# Nanobody variants against a Clupeocephala nuclear receptor domain-containing protein

Target sequence: MSGYIPSYLDRDELCVVCGDKATGYHYRCITCEGCKGFFRRTIQKNLNPTYACKYEGKCVIDKVTRNQCQECRFKKCIAVGMATDSVLFVCSYQL

Starting nanobody, numbered sequentially like the target: EVQLQASGGGLVQPGGSLRLSCAASGITSIIFKMSWYRQAPGKQREVVATINILLTPKYQDSVEGRFTISRDMAKNTVYLQMNSLKPEDTAVYFCNADEVLRTDYDYWGQGTQVTVSS

Predicted structure:
């Protein structure tokens, strides 16, 4: 007995971070597995301090370039609204 | 428009301490990181300390162990506690806020002068 799949999870949905094929709703955003895993590792292992953009903080993040700058990839994850409870707690005081 | 006001500088003897503060106003998106920079006469501006969205600090090697960056999330204010000050710490200190929806790095305010001399 099959049920309906939410329209936001069809096979053509794109990751809001990099534009690769999305696999679902992860950390409050429609993302691919790559950006899901990247965000999880960054938060869980506190890796952000080890990231440093070698340019001007404006690196393009798409499915081809997303691994070229970890700081810009993480910044874009935050910009599109990816979050855990800890990120949401901190962000609720900024605005 | 975003504005950053740095304050708390002054004249201090070697070994002394100062606490800088920087209040941000006009913020319209999540602050990804806040940073302290300094510029000594005749030198390029350099990053001294940063604090990221999860409040994890990172320091320039020359100040680690002596300086402490912290952030009041509710007030969008960043602080720099400077201990064991040395003459080479003499500079104008500036703060910066990197918003997630801004791609340009911009410099705001006039900074605050820190002078370490006997």
């Amino acid at each position: 007995m099959s049920g309906y799949i939410p329209s936001y999870l069809d096979r053509d949905e794109l990751c809001v971070v990099c534009g690769d094929k999305a696999t679902g709703y992860h950390y409050r955003c429609i993302t691919c597995e790559g950006c899901k895993g990247f965000f999880r590792r960054t938060i869980q292992k506190n890796l952000n301090p080890t990231y440093a953009c070698k340019y001007e903080g404006k690196c393009v993040i798409d499915k081809v370039t997303r691994n070229q700058c970890q700081e810009c990839r993480f910044k874009k994850c935050i910009a599109v609204g990816m979050a855990t409870d800890s990120v949401l707690f901190v962000c609720s005081y900024q605005l | 428009e975003v504005q950053l006001q740095a304050s708390g500088g002054g004249l201090v003897q070697p070994g002394g301490s100062l606490r800088l503060s920087c209040a941000a106003s006009g913020i319209t998106s999540i602050i990804f990181k806040m940073s302290w920079y300094r510029q000594a006469p005749g030198k390029q501006r350099e990053v001294v300390a940063t604090i990221n969205i999860l409040l994890t600090p990172k320091y320039q090697d020359s100040v680690e162990g002596r300086f402490t960056i912290s952030r009041d999330m509710a007030k969008n204010t960043v602080y720099l506690q400077m201990n064991s000050l040395k003459p080479e710490d003499t500079a104008v200190y500036f703060c910066n806020a990197d918003e997630v929806l801004r791609t340009d790095y911009d410099y705001w305010g006039q900074g605050t002068q820190v002078t370490v001399s006997s």

All structures and outcomes here come from computational prediction rather than measurement, so real binding may differ.

## CDR contacts with the target's loops and helices

The first variant combined T56I and D98N, and predicted affinity fell sharply from that of the starting design, the initial template. In CDR2, Thr56 had hydrogen-bonded to target Asn46 and rested against Pro49, while Asp98 in CDR3 had formed a salt bridge with target Lys75. Removing both the hydroxyl and the charge left no reliable pose, and either loss could have been responsible.

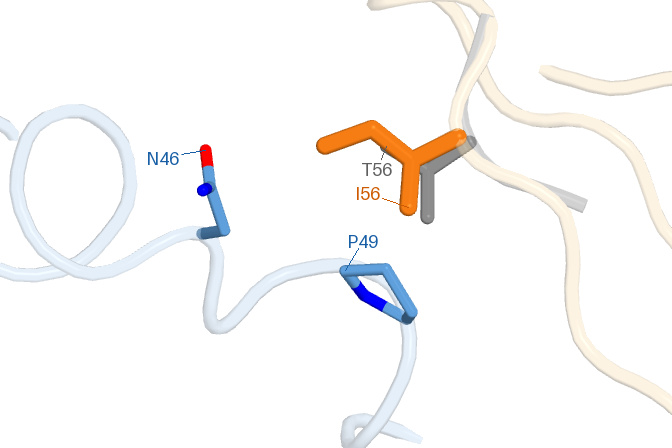
T56I near target Asn46 and Pro49, with the old side chain gray, the new one orange and target residues blue. Each close-up shows one of several predicted models, with close polar atoms joined by dashes; some don't hold up in repeat predictions, and the text doesn't count them.

I30Y with D104E was inferior to the template by the score. Ile30 in CDR1 had nestled against target Ile78 and Cys91, whereas the larger, more polar tyrosine found no lasting contact. The nanobody's Ile53 also left Ile78. Glu104 gained a backbone hydrogen bond with target Lys58 and Leu101 settled against target Ala79, but these apparently did not make up for the lost packing.

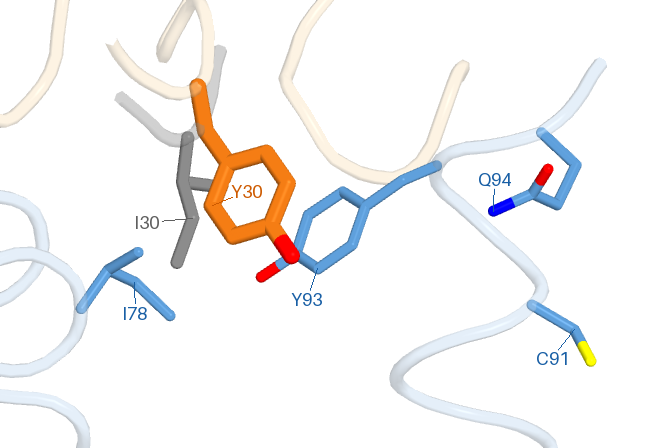
I30Y with target Ile78, Cys91, Tyr93 and Gln94.

Pairing T56I with L101A lowered predicted affinity. Ile56 lay against target Asn46 and Pro49 but could not make threonine's hydrogen bond. Ala101 gave up a faint CDR3 contact with target Ala79, and the nanobody's Leu54 lost target Val87. Since a pose survived here, T56I alone probably did not account for the first variant's collapse.

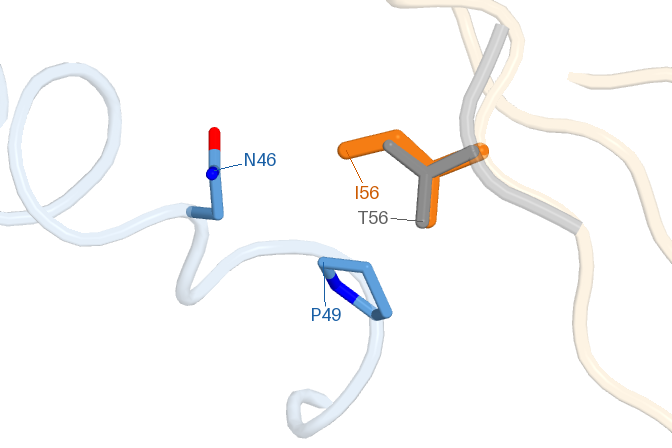
T56I beside target Asn46 and Pro49.

Two CDR1 mutations, S29F and F32K, made a variant far inferior by the score. Ser29 had only grazed target Gln94 and Leu95, but Phe32 had covered Glu71, Phe74 and Lys75 on a target helix. No dependable pose emerged. Replacing that ring with a positive charge near Lys75 was a plausible cause, though the added bulk at 29 may have contributed.

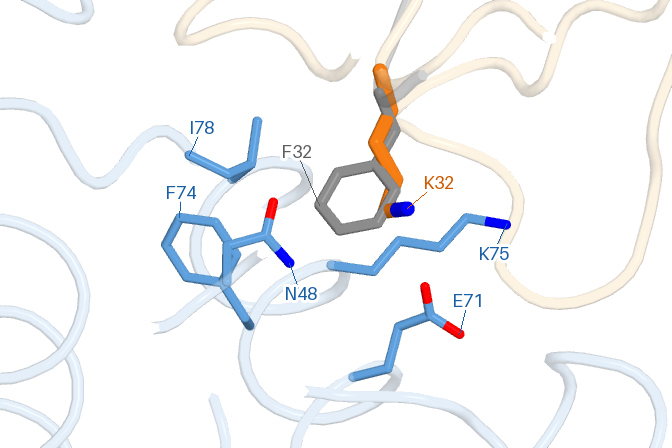
F32K overlaid on the template's pose, with target Asn48, Glu71, Phe74, Lys75 and Ile78.

Predicted affinity hardly moved with I27L and T103E. Neither isoleucine nor leucine at CDR1 position 27 held on to the target, and Glu103 in CDR3 dropped threonine's marginal contact with target Lys58. The nanobody's Ile30 slipped off target Ile78 at no evident cost. The starting design remained the template.

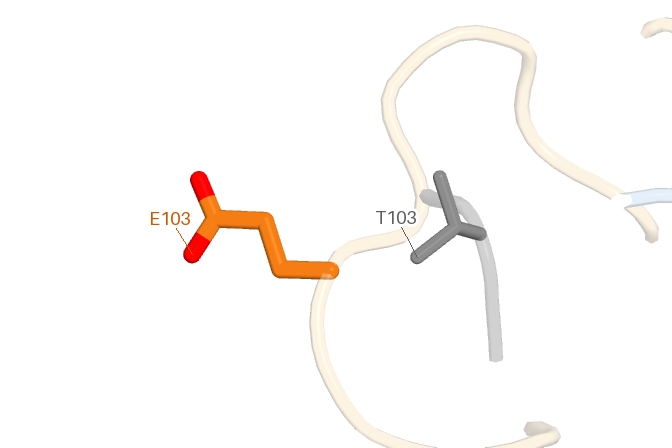
T103E with the old binder laid onto the new pose and no target residue near enough to draw.

With S29V and R102F, predicted affinity dropped steeply. Ser29 had brushed the end of the target chain and Arg102 in CDR3 had brushed target Lys75, yet the variant could not be placed with confidence. Such light contacts did not explain the result. Hydrophobic replacements for these polar residues may have disturbed the loops themselves.

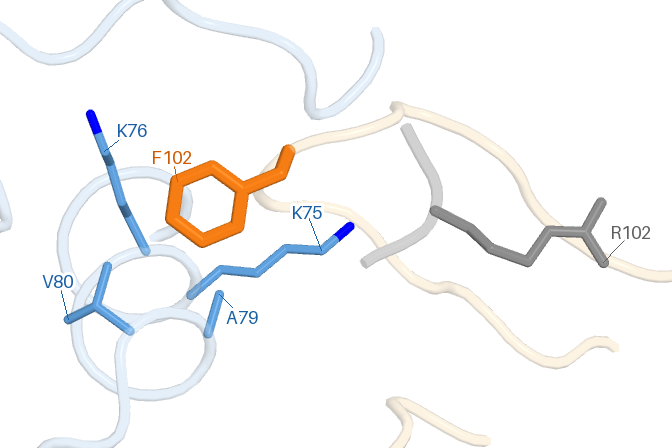
R102F overlaid on the template's pose, near target Lys75, Lys76, Ala79 and Val80.

## CDR2 and its neighbors along the Glu71 helix

The variant carrying I53Y and L101I was inferior by the score. Ile53 in CDR2 had sat against target Ile78 and Cys91. Tyrosine kept Ile78 and reached Phe74, Val87 and Val90, but left Cys91. Ile101 skimmed target Ala79 just as leucine had. Broader contact thus brought no benefit, perhaps because the ring and its hydroxyl fitted this hydrophobic surface less well.

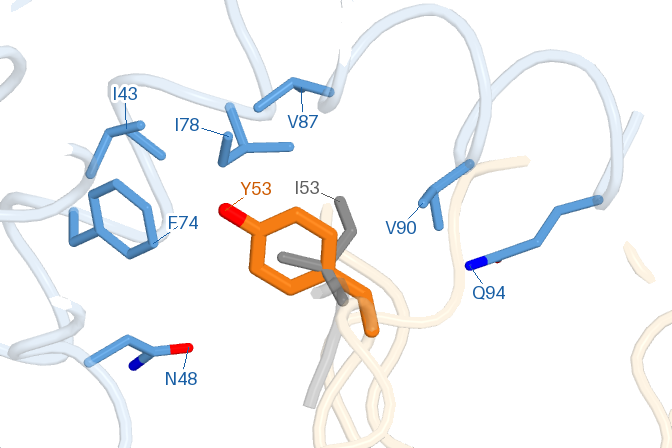
I53Y among target Phe74, Ile78, Val87 and Val90.

F32W together with N52R raised predicted affinity, and this variant became the template. Trp32 covered target Glu71, Phe74 and Lys75 as before, with a larger ring. In CDR2, Asn52 had hydrogen-bonded to target Asn48; arginine instead bonded to the Tyr51 backbone and lay along Glu71, taking over that salt bridge from the nanobody's Lys33. Its length apparently let it link a target loop and helix.

Nearby, Leu54 gained a backbone hydrogen bond with target Asn48 and traded Val87 for Phe74, Leu55 met target Pro49, and Ile53 left target Ile78. The benefit could not be divided between the two mutations.

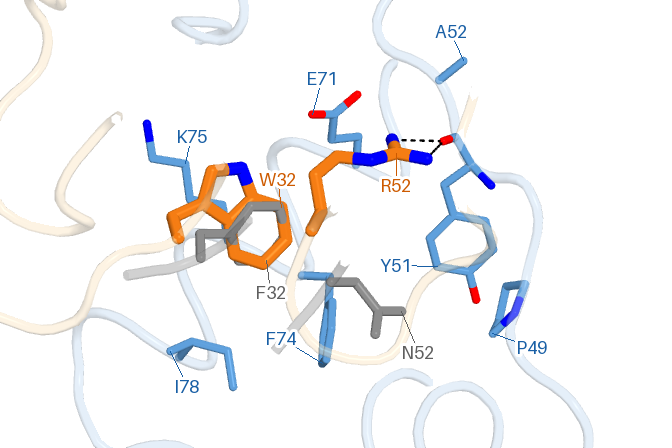
F32W and N52R with target Tyr51, Glu71, Phe74 and Lys75.

Against this template, R52N plus T56I was far inferior by the score. Arg52's bonds to target Tyr51 and Glu71 were removed, as was the hydroxyl of Thr56, which in the template bonded to the backbone of target Asn48 and Pro49 and touched Thr50. No trustworthy pose resulted, suggesting that CDR2 could not spare both polar anchors in this setting.

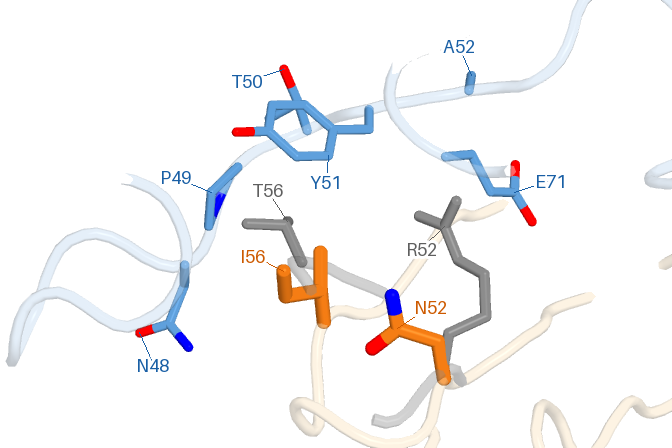
R52N and T56I overlaid on the template's pose, with target Asn48 through Ala52 and Glu71.

Predicted affinity fell with W32F and R52Q. Phe32 retained tryptophan's partners, but the shorter, neutral Gln52 only grazed target Tyr51 and Glu71, and the nanobody's Lys33 resumed the salt bridge. Leu54 and Thr56 lost hydrogen bonds with target Asn48, Leu54 moved against target Val87 and Val90, and Leu55 left target Tyr51. Arginine may therefore have helped seat the whole of CDR2.

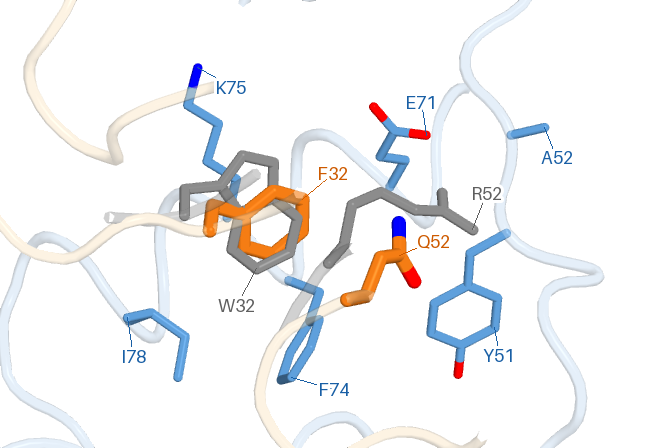
W32F and R52Q beside target Tyr51, Glu71, Phe74 and Lys75.

## The target's Asn48–Ala52 loop and the adjoining surface

T56S and L101K gave a variant superior by the score, which took over as the template. Ser56 preserved threonine's bonds to target Asn48 and Pro49 and its contact with Thr50, and added a backbone-to-backbone hydrogen bond with Asn48. Dropping the methyl group plausibly let the chains approach more closely. Lys101 stayed at the fringe of target Ala79, and its share of the gain was unknown.

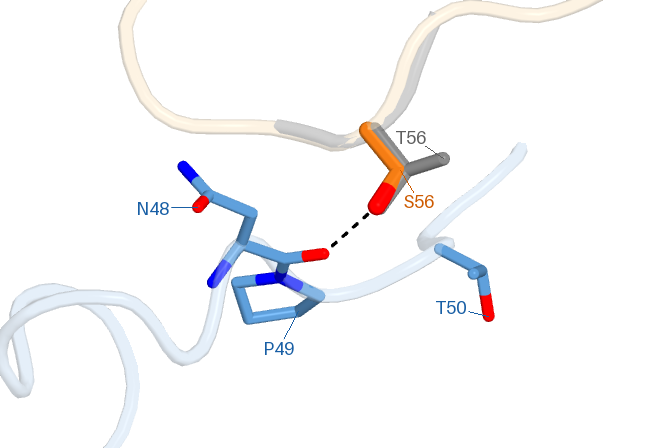
T56S against target Asn48, Pro49 and Thr50.

Introducing I31L and S56Y sent predicted affinity down sharply. Leu31 in CDR1 kept isoleucine's backbone hydrogen bond with target Gln94. Tyr56 spread over target Asn46 through Pro49 and bonded to the Asn46 backbone, but lost serine's backbone pairing, probably because the ring held the loops apart. Leu54 also lost its bond with target Asn48, while framework residues Met73 and Asn76 lost target Val90 and Gln94, respectively.

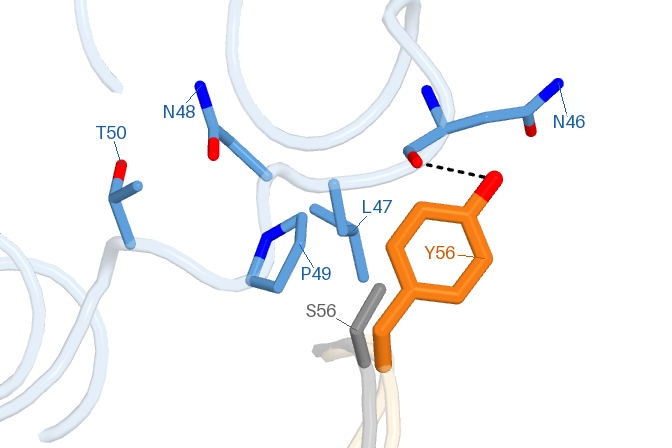
S56Y alongside target Asn46 through Thr50.

L54Y combined with D98M was far inferior by the score. Tyr54 kept leucine's contacts with target Asn48 and Phe74 and added Ile43, Ile78 and Val87, while uncharged Met98 could no longer form a salt bridge with target Lys75. The nanobody shifted: Ile53 regained target Ile78, but Ile31 and Ser56 lost backbone bonds with target Gln94 and Asn48. Crowding, the missing charge, or both may have displaced it.

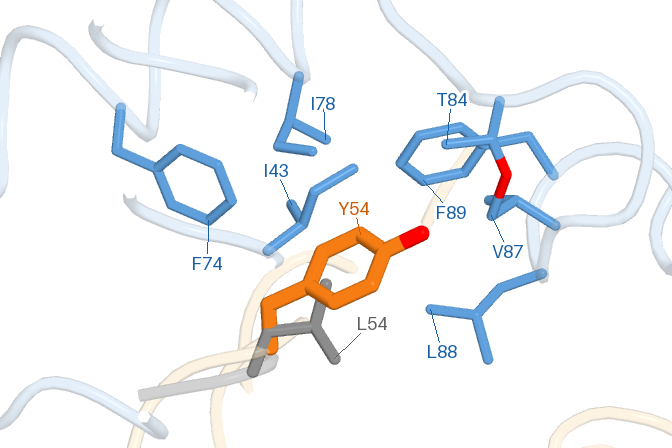
L54Y among target Ile43, Phe74, Ile78 and Val87.

Predicted affinity rose with I27V and K58L, and both were carried into the template. Ile27 had by then come to rest on target Gln94 and Leu95, contacts that valine did not maintain. In the nanobody's CDR2, Leu58 lay against target Ala52 as lysine had, and an uncharged side chain may have suited that small nonpolar residue better. The contacts gave no clear explanation, since Arg52 also lost its packing on target Glu71, though not the salt bridge.

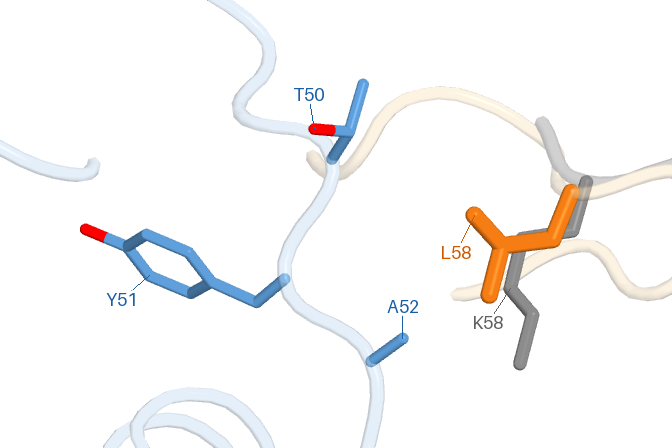
K58L next to target Thr50, Tyr51 and Ala52.

## CDR1 and CDR2 around the target's Phe74 and Ala52

A large fall in predicted affinity followed I30L and R52V. Leu30 lost isoleucine's contact with target Cys91 and only skimmed Ile78. Val52, short and nonpolar, touched target Asn48 but could not replace arginine's bonds to Tyr51 and Glu71. The pose moved, with Leu54 leaving target Asn48 and Phe74 for Ile43, and Leu55 leaving target Tyr51. The nanobody's Lys33 again paired with Glu71, evidently without compensating.

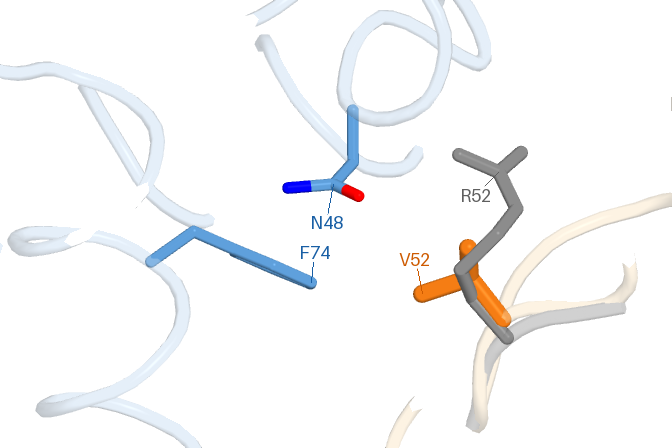
R52V near target Asn48 and Phe74, with the old binder laid onto the new pose.

By the score, W32L with T103D was far inferior to the template, and it yielded no credible pose. Trp32 had spanned target Glu71, Phe74 and Lys75, whereas Thr103 had only brushed target Lys58. Because an acidic residue at 103 had been tolerated earlier, loss of the broad aromatic ring was the likelier cause.

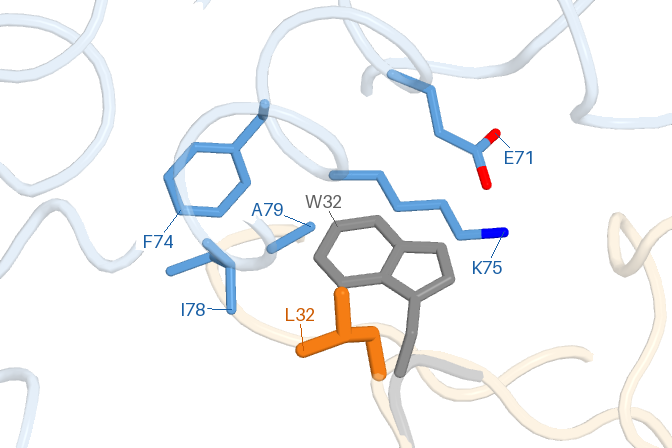
W32L overlaid on the template's pose, with target Glu71, Phe74, Lys75, Ile78 and Ala79.

The reversions W32F and L58K lowered predicted affinity. Phe32 still met target Glu71, Phe74 and Lys75, the restored Lys58 still met target Ala52, and the nanobody's Lys33 gained a salt bridge with Glu71. Since no partner was lost, the difference may have lain in how well tryptophan and leucine covered the same surfaces.

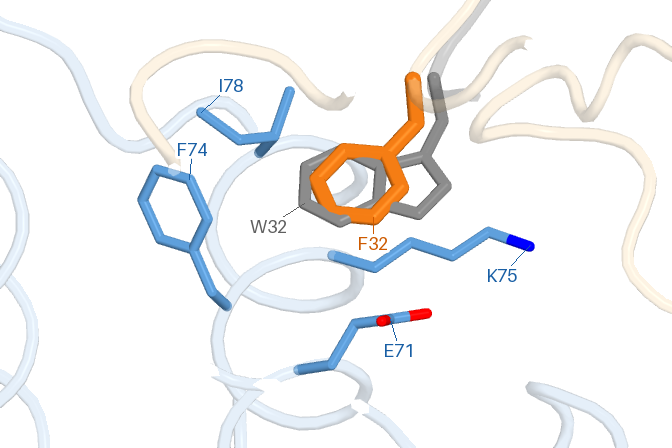
W32F against target Glu71, Phe74, Lys75 and Ile78.

S56N and L58H produced a variant far inferior by the score. Asn56 made backbone hydrogen bonds with target Asn46 and Asn48 but lost Pro49 and Thr50, while His58 moved from target Ala52 to Asn48 and Pro49. In the shifted pose, Arg52 exchanged its bond to target Tyr51 for one to Asn48, and Leu54 and Leu55 lost target Asn48 and Pro49, respectively. CDR2 appeared to have slid out of register along the target loop.

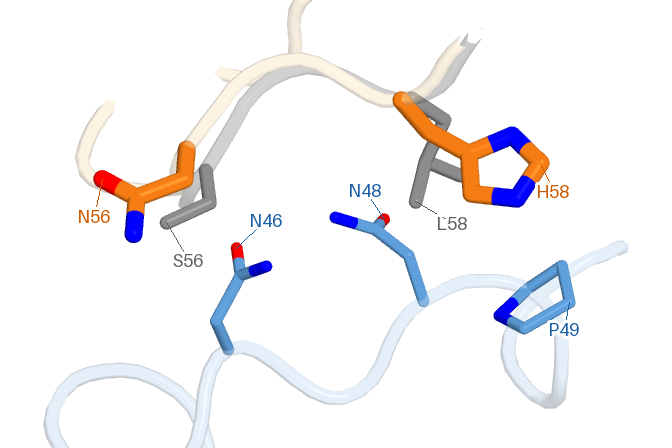
S56N and L58H near target Asn46, Asn48 and Pro49, with the old binder laid onto the new pose.

## What the predictions favor

The best design carried I27V, F32W, N52R, T56S, K58L and L101K. It was far superior to the start by the score, and its interface was predicted with confidence.

Its sequence: EVQLQASGGGLVQPGGSLRLSCAASGVTSIIWKMSWYRQAPGKQREVVATIRILLSPLYQDSVEGRFTISRDMAKNTVYLQMNSLKPEDTAVYFCNADEVKRTDYDYWGQGTQVTVSS

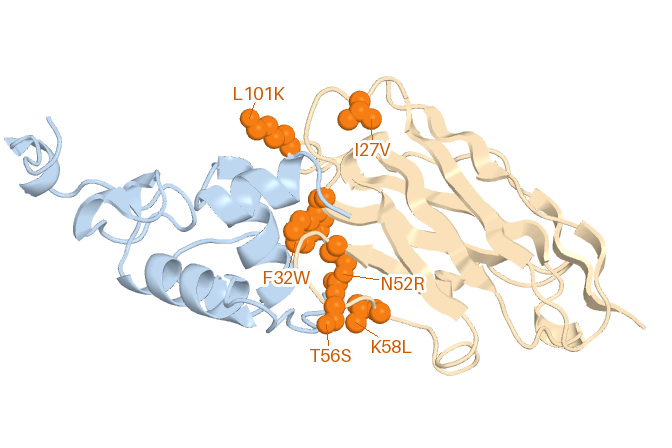
The whole complex, with the target pale blue, the nanobody pale orange and side chains that differ from the start as orange spheres.

Mutations were always tested in pairs, so preferences at single positions are inferences. On the target's Glu71–Lys75 helix, the predictions favored an aromatic residue at nanobody position 32, preferably tryptophan, between two salt bridges: Arg52 to Glu71 and Asp98 to Lys75. Along the target's Asn48–Ala52 loop, they favored close backbone pairing, with Arg52 reaching Tyr51, a small serine at 56, and leucines at 55 and 58.

Aliphatic side chains suited the hydrophobic surface. The nanobody's Ile30 and Ile53 lay on target Cys91, Leu54 on Phe74 and Val87, and Val100 on Ile78 and Ala79, while framework Met73 met Tyr93 and Gln94.

The models disfavored variants with tyrosine at 30, 53 or 54, a nonaromatic residue at 32, a shorter neutral replacement for Arg52, or no negative charge at 98. The same held for isoleucine, asparagine or tyrosine at 56 and hydrophobic replacements for Ser29. Touching more target residues did not by itself raise predicted affinity, and keeping CDR2 aligned with the target loop appeared to matter more.